# Designing a minibinder against a Vibrio YceI family protein

The target was a YceI family protein from Vibrio: MMNKTVKWLLNGTWVAMMLFCQQALADWNLDDKNSILNFVSTKNNSITEVHHFKTLSGTLGSDGKVAIDITLSSVDTKVPVRDERMSQMLFNVKDFPQAMLTAQLNVAQLKKLEKGQLVTMPLETELSLHGKSKTIDTNVSVIRLSDGGFQVDTIQPIVVNVADFGLDKGVEALKNIAKLDSIALGIPVTAHFVFKEQ

The starting binder was: DDEDYSDEEIDEYVKKYSKRIKKYLDEGKYGLAYNLAYKAVRKFLKSKNKAVFDLFYIAEKAHEVAEEKGQLEEGEKIIEKE

Here is the predicted structure of the unmutated complex.
């Protein structure tokens, strides 16, 4: 039914497809050491703290696609016992080890950006967290760096409502364990991402 | 951290450390109290046992005071010894 000639053509198609997929990989990688994603908590209506994740990875493609992986077990509130409890009880990192932030930058604006130039743009981001996804609008600046990389900064904070991701019960549990009166459910997030050529 | 422990086993484990933790707290050694309390509860991160919850609370409060008093680094030495 299938002869050797057809099998050879199908094998050739598979090889060409694999080579094409390798060619389409990301052009810039996130520089984790020079990047930060911050989030803000407020407990008891007035005690405001800034936290971050120690482990980020990500890519920016020449097609303008940004993808940021956030290792949730890397949460840093400067209180290690709280960080481990958040990982287990809030994020459930056994089942959901990563959050993902994705967006599409304007390719035409990226192509026109010369080293040292800045552009601002509205951005529709998608946040995948705790097995749920939501689109969140923001504004960013994009700078073409002198080394050929990019810097992407939130101008307007991203606001995460924990109930949208099924995290409201985990926040309530953390509040009760810590004997707090309240923990705010609206979470401001800011990002400073540096991308370097591969 | 997925191991099954009875409430009685957890209570005895927490009790083993609680006397030592209380001694550090009474002596004003909050960094040592923090790291010992943290070491004690790390086995039970998903537990809903009340003794574990109370020890988490003690650890967080001890950390807060230890940070104010500059005691966090000294506490790290004891966790390495045990």
């Amino acid at each position: 039914m299938m002869n050797k000639t057809v099998k050879w053509l199908l094998n050739g198609t598979w090889v060409a497809m694999m080579l094409f997929c390798q060619q389409a990989l990301a052009d810039w990688n996130l520089d984790d050491k020079n990047s930060i994603l911050n989030f803000v908590s407020t407990k008891n209506n007035s005690i405001t703290e800034v936290h971050h994740f120690k482990t980020l990875s990500g890519t920016l493609g020449s097609d303008g696609k940004v993808a940021i992986d956030i290792t949730l077990s890397s949460v840093d509130t400067k209180v290690p016992v709280r960080d481990e409890r958040m990982s287990q009880m809030l994020f459930n990192v056994k089942d959901f080890p990563q959050a993902m932030l994705t967006a599409q930058l304007n390719v035409a604006q990226l192509k026109k950006l010369e080293k040292g130039q800045l552009v601002t743009m509205p951005l529709e981001t998608e946040l995948s967290l705790h097995g749920k996804s939501k689109t969140i609008d923001t504004n960013v600046s994009v700078i073409r760096l002198s080394d050929g990389g990019f810097q992407v900064d939130t101008i307007q904070p991203i606001v995460v409502n924990v109930a949208d991701f099924g995290l409201d019960k985990g926040v309530e549990a953390l509040k009760n364990i810590a004997k707090l009166d309240s923990i705010a459910l609206g979470i401001p997030v800011t990002a400073h991402f540096v991308f370097k050529e591969q | 951290d997925d191991e099954d422990y009875s409430d009685e086993e957890i209570d005895e484990y927490v009790k083993k450390y609680s006397k030592r933790i209380k001694k550090y707290l009474d002596e004003g050694k909050y960094g040592l109290a923090y790291n010992l309390a943290y070491k004690a509860v790390r086995k039970f991160l998903k537990s809903k046992n009340k003794a574990v919850f109370d020890l988490f609370y003690i650890a967080e409060k001890a950390h807060e005071v230890a940070e104010e008093k500059g005691q966090l680094e000294e506490g790290e030495k004891i966790i390495e010894k045990e």

All structures and binding outcomes here were computed predictions, and none was measured.

## Mutant 1

We began with the binder changes D2->Y, Y34->F, L45->D and H63->R, and the mutant ranked far below the starting design, our first baseline. It could not be placed reliably on the target. The binder's Y34 and H63 had hydrogen-bonded to the backbone of target V81 and K78, respectively. Phenylalanine lacks tyrosine's hydroxyl, so a lost bond may have contributed.

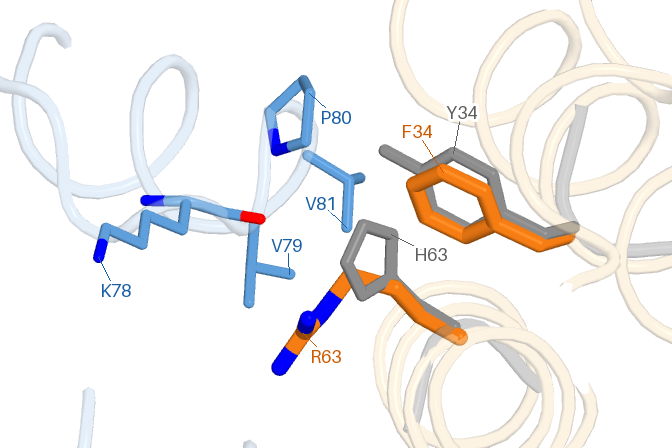
H63->R and Y34->F overlaid on the earlier pose near target K78 and V81, with old side chains gray, new ones orange and target residues blue. The close-ups each come from a single predicted structure, whose polar contacts are dashed; the text goes by what most predictions agree on, which may be fewer bonds.

## Mutant 2

With L45->I, F56->W and A59->S, predicted binding was reduced, and the binder's position became uncertain. In the baseline, F56 and A59 on helix 3 both rested against target V81. A larger ring and a new hydroxyl may have fitted poorly around that valine.

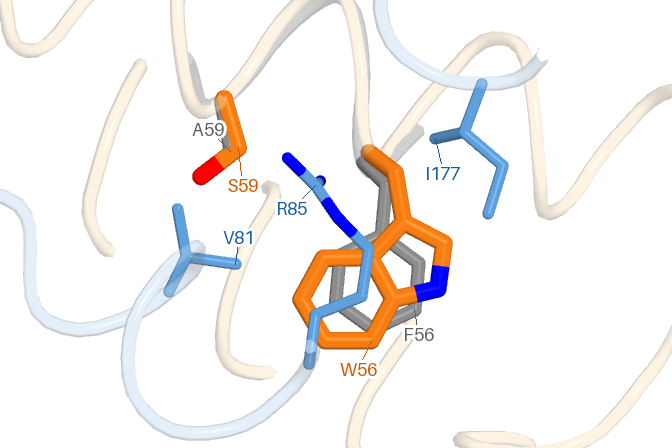
F56->W and A59->S beside target V81, R85 and I177.

## Mutant 3

D2->M, Y57->W and E60->Q were expected to hurt greatly. Binder Y57 had lain against target A178 and K179, whereas E60 only grazed the target and D2 had no stable partner. No dependable complex emerged, so the cause stayed open.

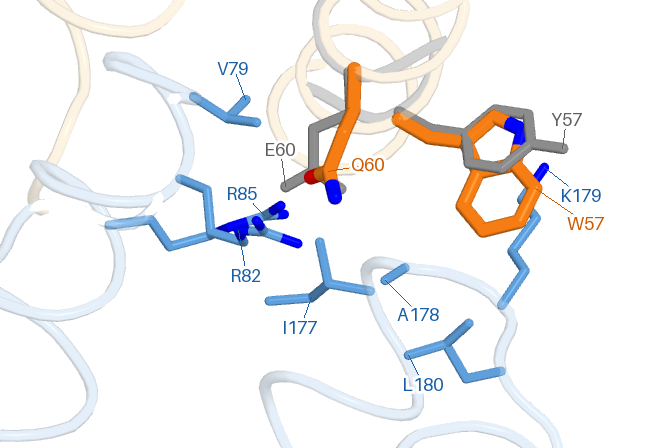
E60->Q and Y57->W overlaid on the earlier pose near target R82, A178 and K179.

## Mutant 4

Next came Y38->L, L45->P, E60->Y and H63->Y, which together ranked lower. The new arrangement was unclear, but leucine could not have kept binder Y38's hydrogen bond to target E84, and proline may have distorted the binder's loop.

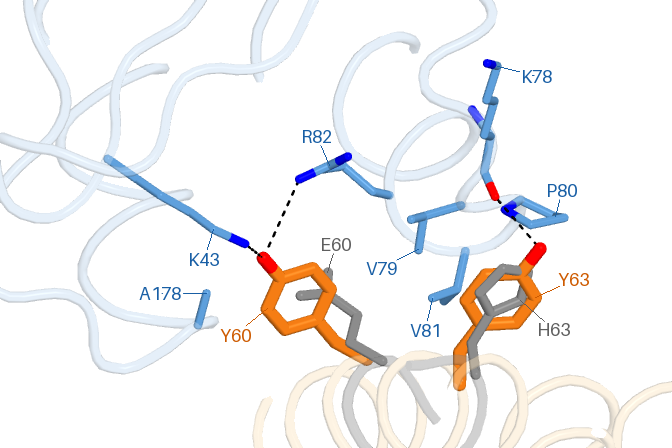
E60->Y and H63->Y near target K78, V79 and R82.

## Mutant 5

F53->Y alone left predicted binding essentially unchanged. Both rings, on helix 3, leaned on target I177, and the added hydroxyl apparently found nothing useful to do. The starting design remained the baseline.

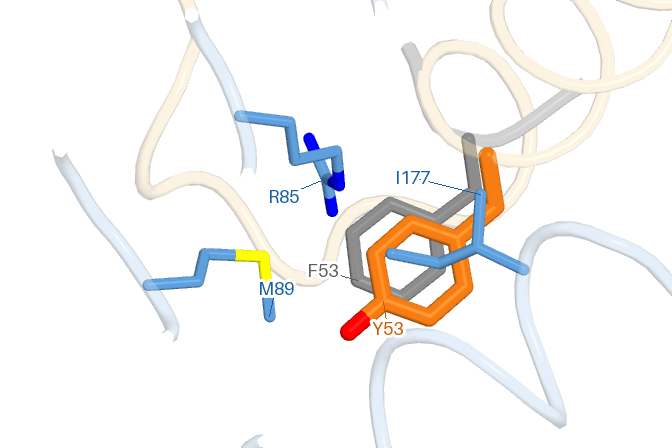
F53->Y beside target R85, M89 and I177.

## Mutant 6

F53->W, also alone, ranked higher and became the baseline. Where phenylalanine had met only target I177, tryptophan also reached M89, A173 and N176. Its broader ring probably helped by covering more of this largely nonpolar patch.

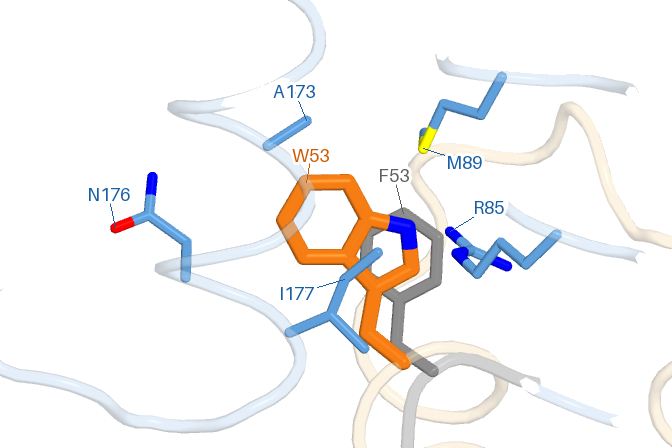
F53->W among target M89, A173, N176 and I177.

## Mutant 7

F44->M, F56->D, Y57->W and E60->R sharply reduced predicted binding, leaving no trustworthy pose. Aspartate put a charge where binder F56 had met the nonpolar target residues V81 and I177. Binder E60 had touched target R82, which might have repelled an arginine.

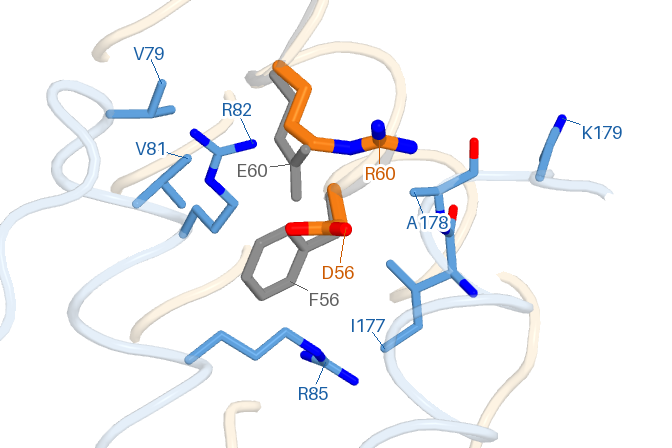
E60->R and F56->D overlaid on the earlier pose near target V81, R82 and I177.

## Mutant 8

Pairing Y34->F with F56->M ranked far lower. Both original binder rings had touched target V81, and Y34 had also bonded to its backbone. Disturbing two of that valine's partners may have been too much, though the model was too uncertain to show it.

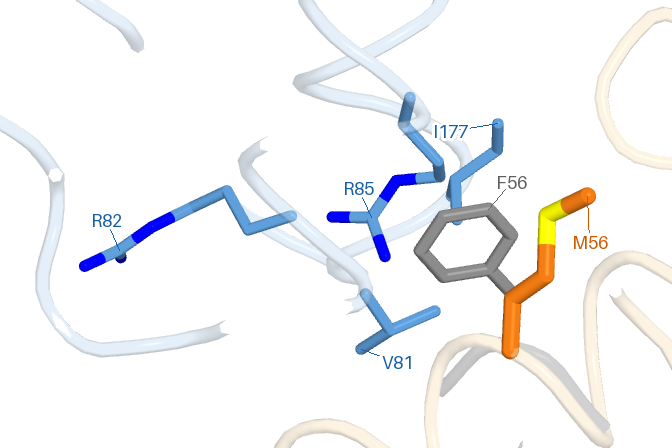
F56->M beside target V81, R85 and I177.

## Mutant 9

L45->N, K46->N and W53->D improved predicted binding, and all three were carried forward. In the binder's loop, N45 traded leucine's packing against target E84 and Q88 for a hydrogen bond to E84, while position 46 still only brushed Q88. Binder D53 kept just I177 of tryptophan's partners.

Elsewhere, binder V41, R42 and F56 gained contact with target V81, E84 and A178, respectively. These gains may have outweighed the loss of the large ring.

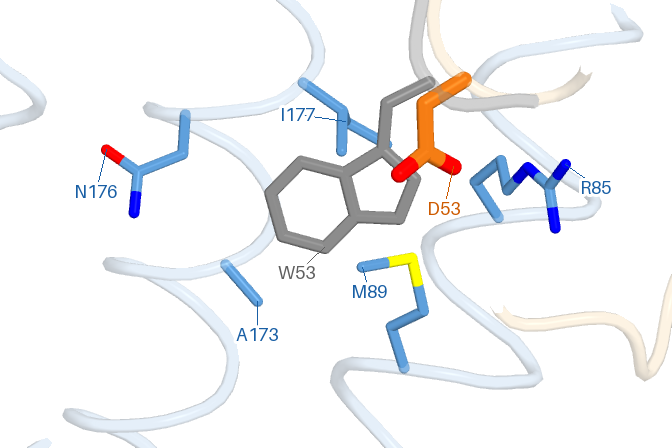
W53->D near target R85, M89 and I177.

## Mutant 10

D1->S with Y57->I was expected to hurt substantially. Binder position 1 had no lasting contact either way, making position 57 the likelier cause. Yet isoleucine kept target A178 and K179 and added I177, so the contacts did not explain the drop.

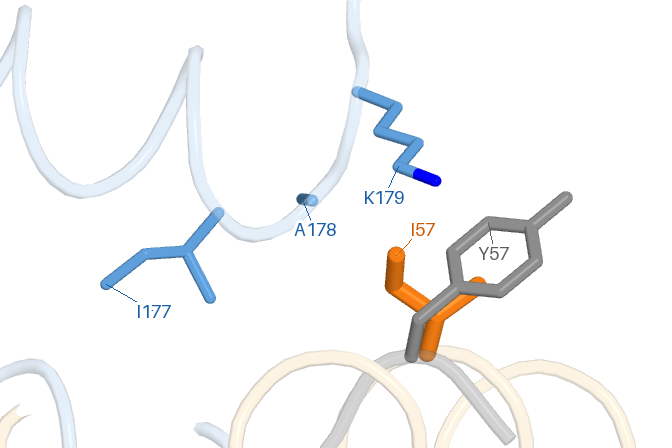
Y57->I beside target I177, A178 and K179.

## Mutant 11

The mutant carrying N45->Q, F56->L and A59->S ranked far lower and had no reliable placement. Binder F56 had by now spanned target V81, R82, R85, I177 and A178. Leucine may have fitted that site less well, and the longer glutamine may have missed N45's bond to target E84.

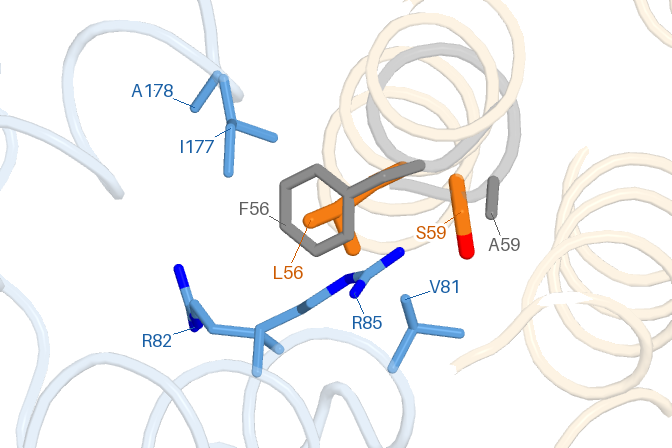
F56->L and A59->S near target V81, R85 and I177.

## Mutant 12

After Y34->D, Y38->F, D53->Y and Y57->P, predicted binding fell steeply. The new contacts were unresolved, but both helix 2 tyrosines had made hydrogen bonds, Y34 to target V81 and Y38 to E84. Proline may also have disrupted helix 3.

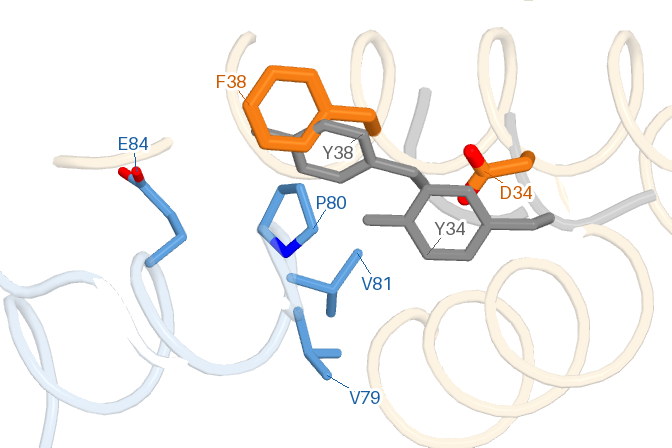
Y38->F and Y34->D beside target P80, V81 and E84.

## Mutant 13

Y38->L, V41->S and S47->Y ranked far below the baseline. Binder L38 kept target V81 but lost tyrosine's contact with P80 and E84, including the hydrogen bond. Binder S41 only skimmed V81, where valine had packed, and Y47 found no steady partner. Thinner packing along helix 2 was a plausible cause.

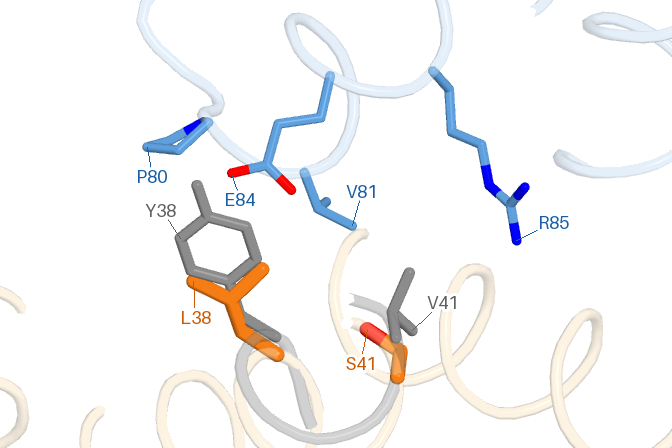
Y38->L and V41->S near target P80, V81 and E84.

## Mutant 14

N35->Y and E60->M were expected to help, and both entered the baseline. Binder E60 had formed a salt bridge with target R82, whereas methionine nestled against V81 and R82. Position 35 made no consistent contact before or after, and binder Y38 lost its hydrogen bond to target E84. Methionine's flexible, nonpolar chain was thus the likelier source of the gain, though it was never tested alone.

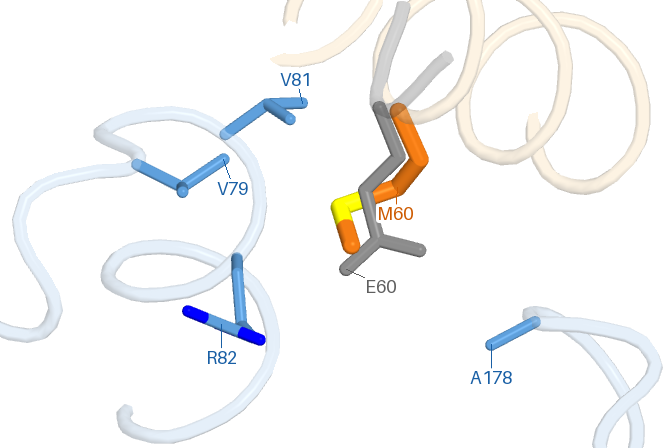
E60->M among target V81, R82 and A178.

## Mutant 15

Y34->K, F56->R, Y57->V and M60->F greatly reduced predicted binding, and no clear binding mode remained. Three contacting binder rings were gone, and the two new positive charges may have been unwelcome near target R82 and R85.

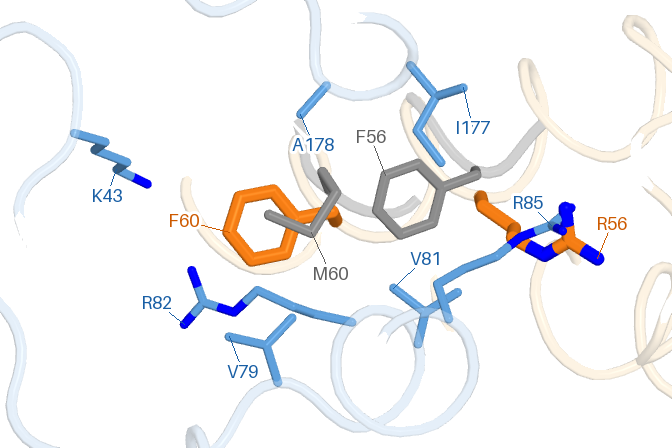
M60->F and F56->R overlaid on the earlier pose near target V81, R82 and R85.

## Mutant 16

Combining N46->Y, D53->Q, F56->Y and H63->M gave a much lower rank and an uncertain complex. In the baseline, D53 formed a salt bridge with target R85, and H63 bonded to the backbone of target K78. Neutral glutamine and nonpolar methionine probably gave up those interactions.

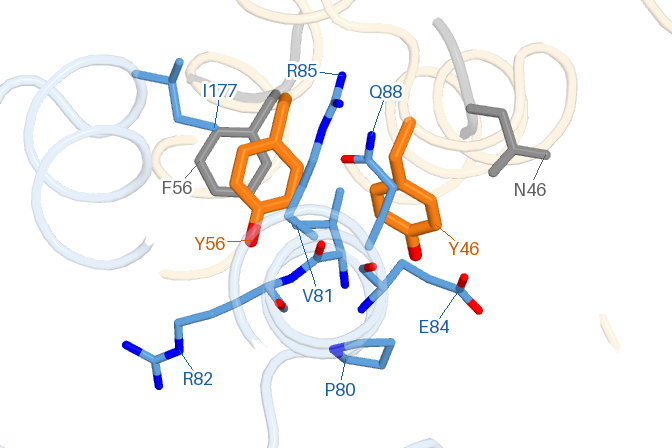
F56->Y and N46->Y overlaid on the earlier pose near target V81, R85 and Q88.

## Mutant 17

Y38->I, N45->T, F56->W and H63->M were expected to hurt severely. The mutant could not be positioned with confidence. Tryptophan may have crowded the site between target V81 and I177, while methionine again removed the histidine that had bonded to target K78.

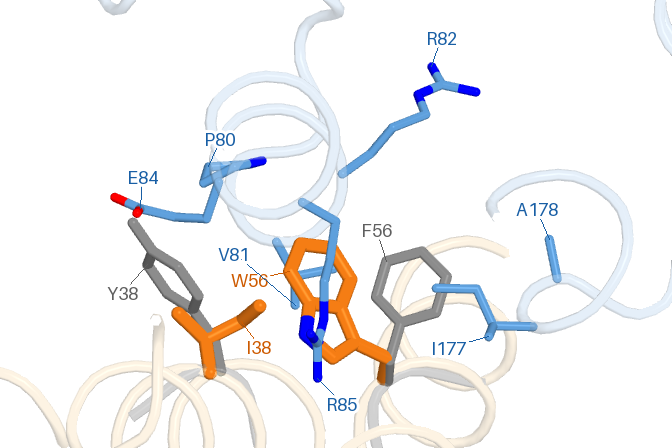
F56->W and Y38->I overlaid on the earlier pose near target V81, E84 and I177.

## Mutant 18

With Y34->H, Y38->L, V41->I and F56->T, predicted binding improved, and all four changes were kept. Binder H34 preserved the bond to target V81's backbone and added contact with P80, while L38 this time held P80, V81 and E84. Binder I41 exchanged valine's V81 contact for a hydrogen bond from its own backbone to target Q88.

Binder T56 covered less than phenylalanine but still met target R85 and I177, and it hydrogen-bonded to R85. Binder Y35 and M60 also gained contact with target P80 and A178, respectively, and S47's backbone bonded to R85. The smaller side chains may have let the binder settle differently, but no single change could be credited.

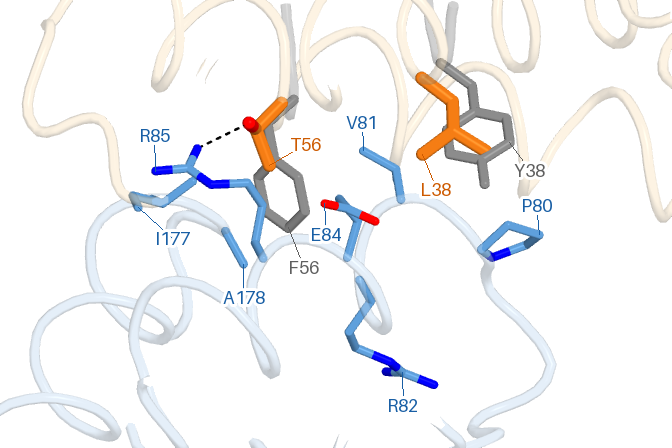
F56->T and Y38->L near target P80, V81, R85 and I177.

## The resulting design

Mutant 18 was the best overall and ranked far above the start: DDEDYSDEEIDEYVKKYSKRIKKYLDEGKYGLAHYLALKAIRKFNNSKNKAVDDLTYIAMKAHEVAEEKGQLEEGEKIIEKE

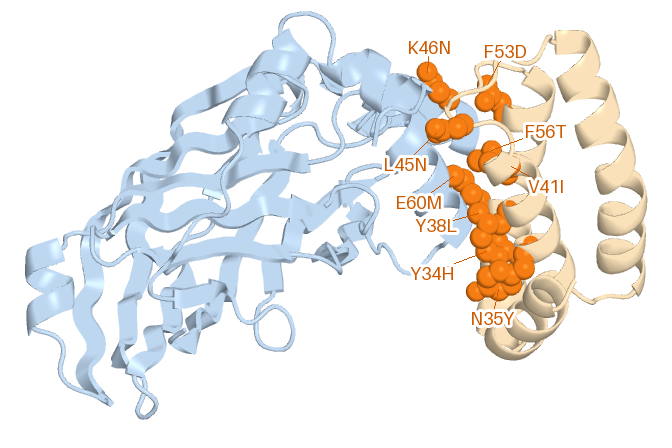
The final complex, with the target pale blue, the binder pale orange and side chains that differ from the start as orange spheres.

## What the predictions favored

The predictions favored nonpolar cover around target V79, P80 and V81, flanked by hydrogen bonds to the target's backbone. On the binder, tyrosine or histidine at 34 and histidine at 63 supplied those bonds, while Y35, L38 and the small A59 provided packing. Flexible M60 and aromatic Y57 extended the interface over target R82, A178 and K179.

Charged target residues had polar partners: binder R42 for E84, D2 for K94, and D53 and T56 for R85. Binder position 53 was permissive, accepting a large ring or, alongside loop changes, aspartate.

The predictions disfavored mutants that replaced binder Y57, A59 or H63, or put phenylalanine at 34 or a charged residue at 34 or 56. Threonine was the only replacement for F56 found in an improved mutant. All these cautions came from combined changes, and context mattered: Y38->L appeared in two lower-ranked mutants as well as in the best.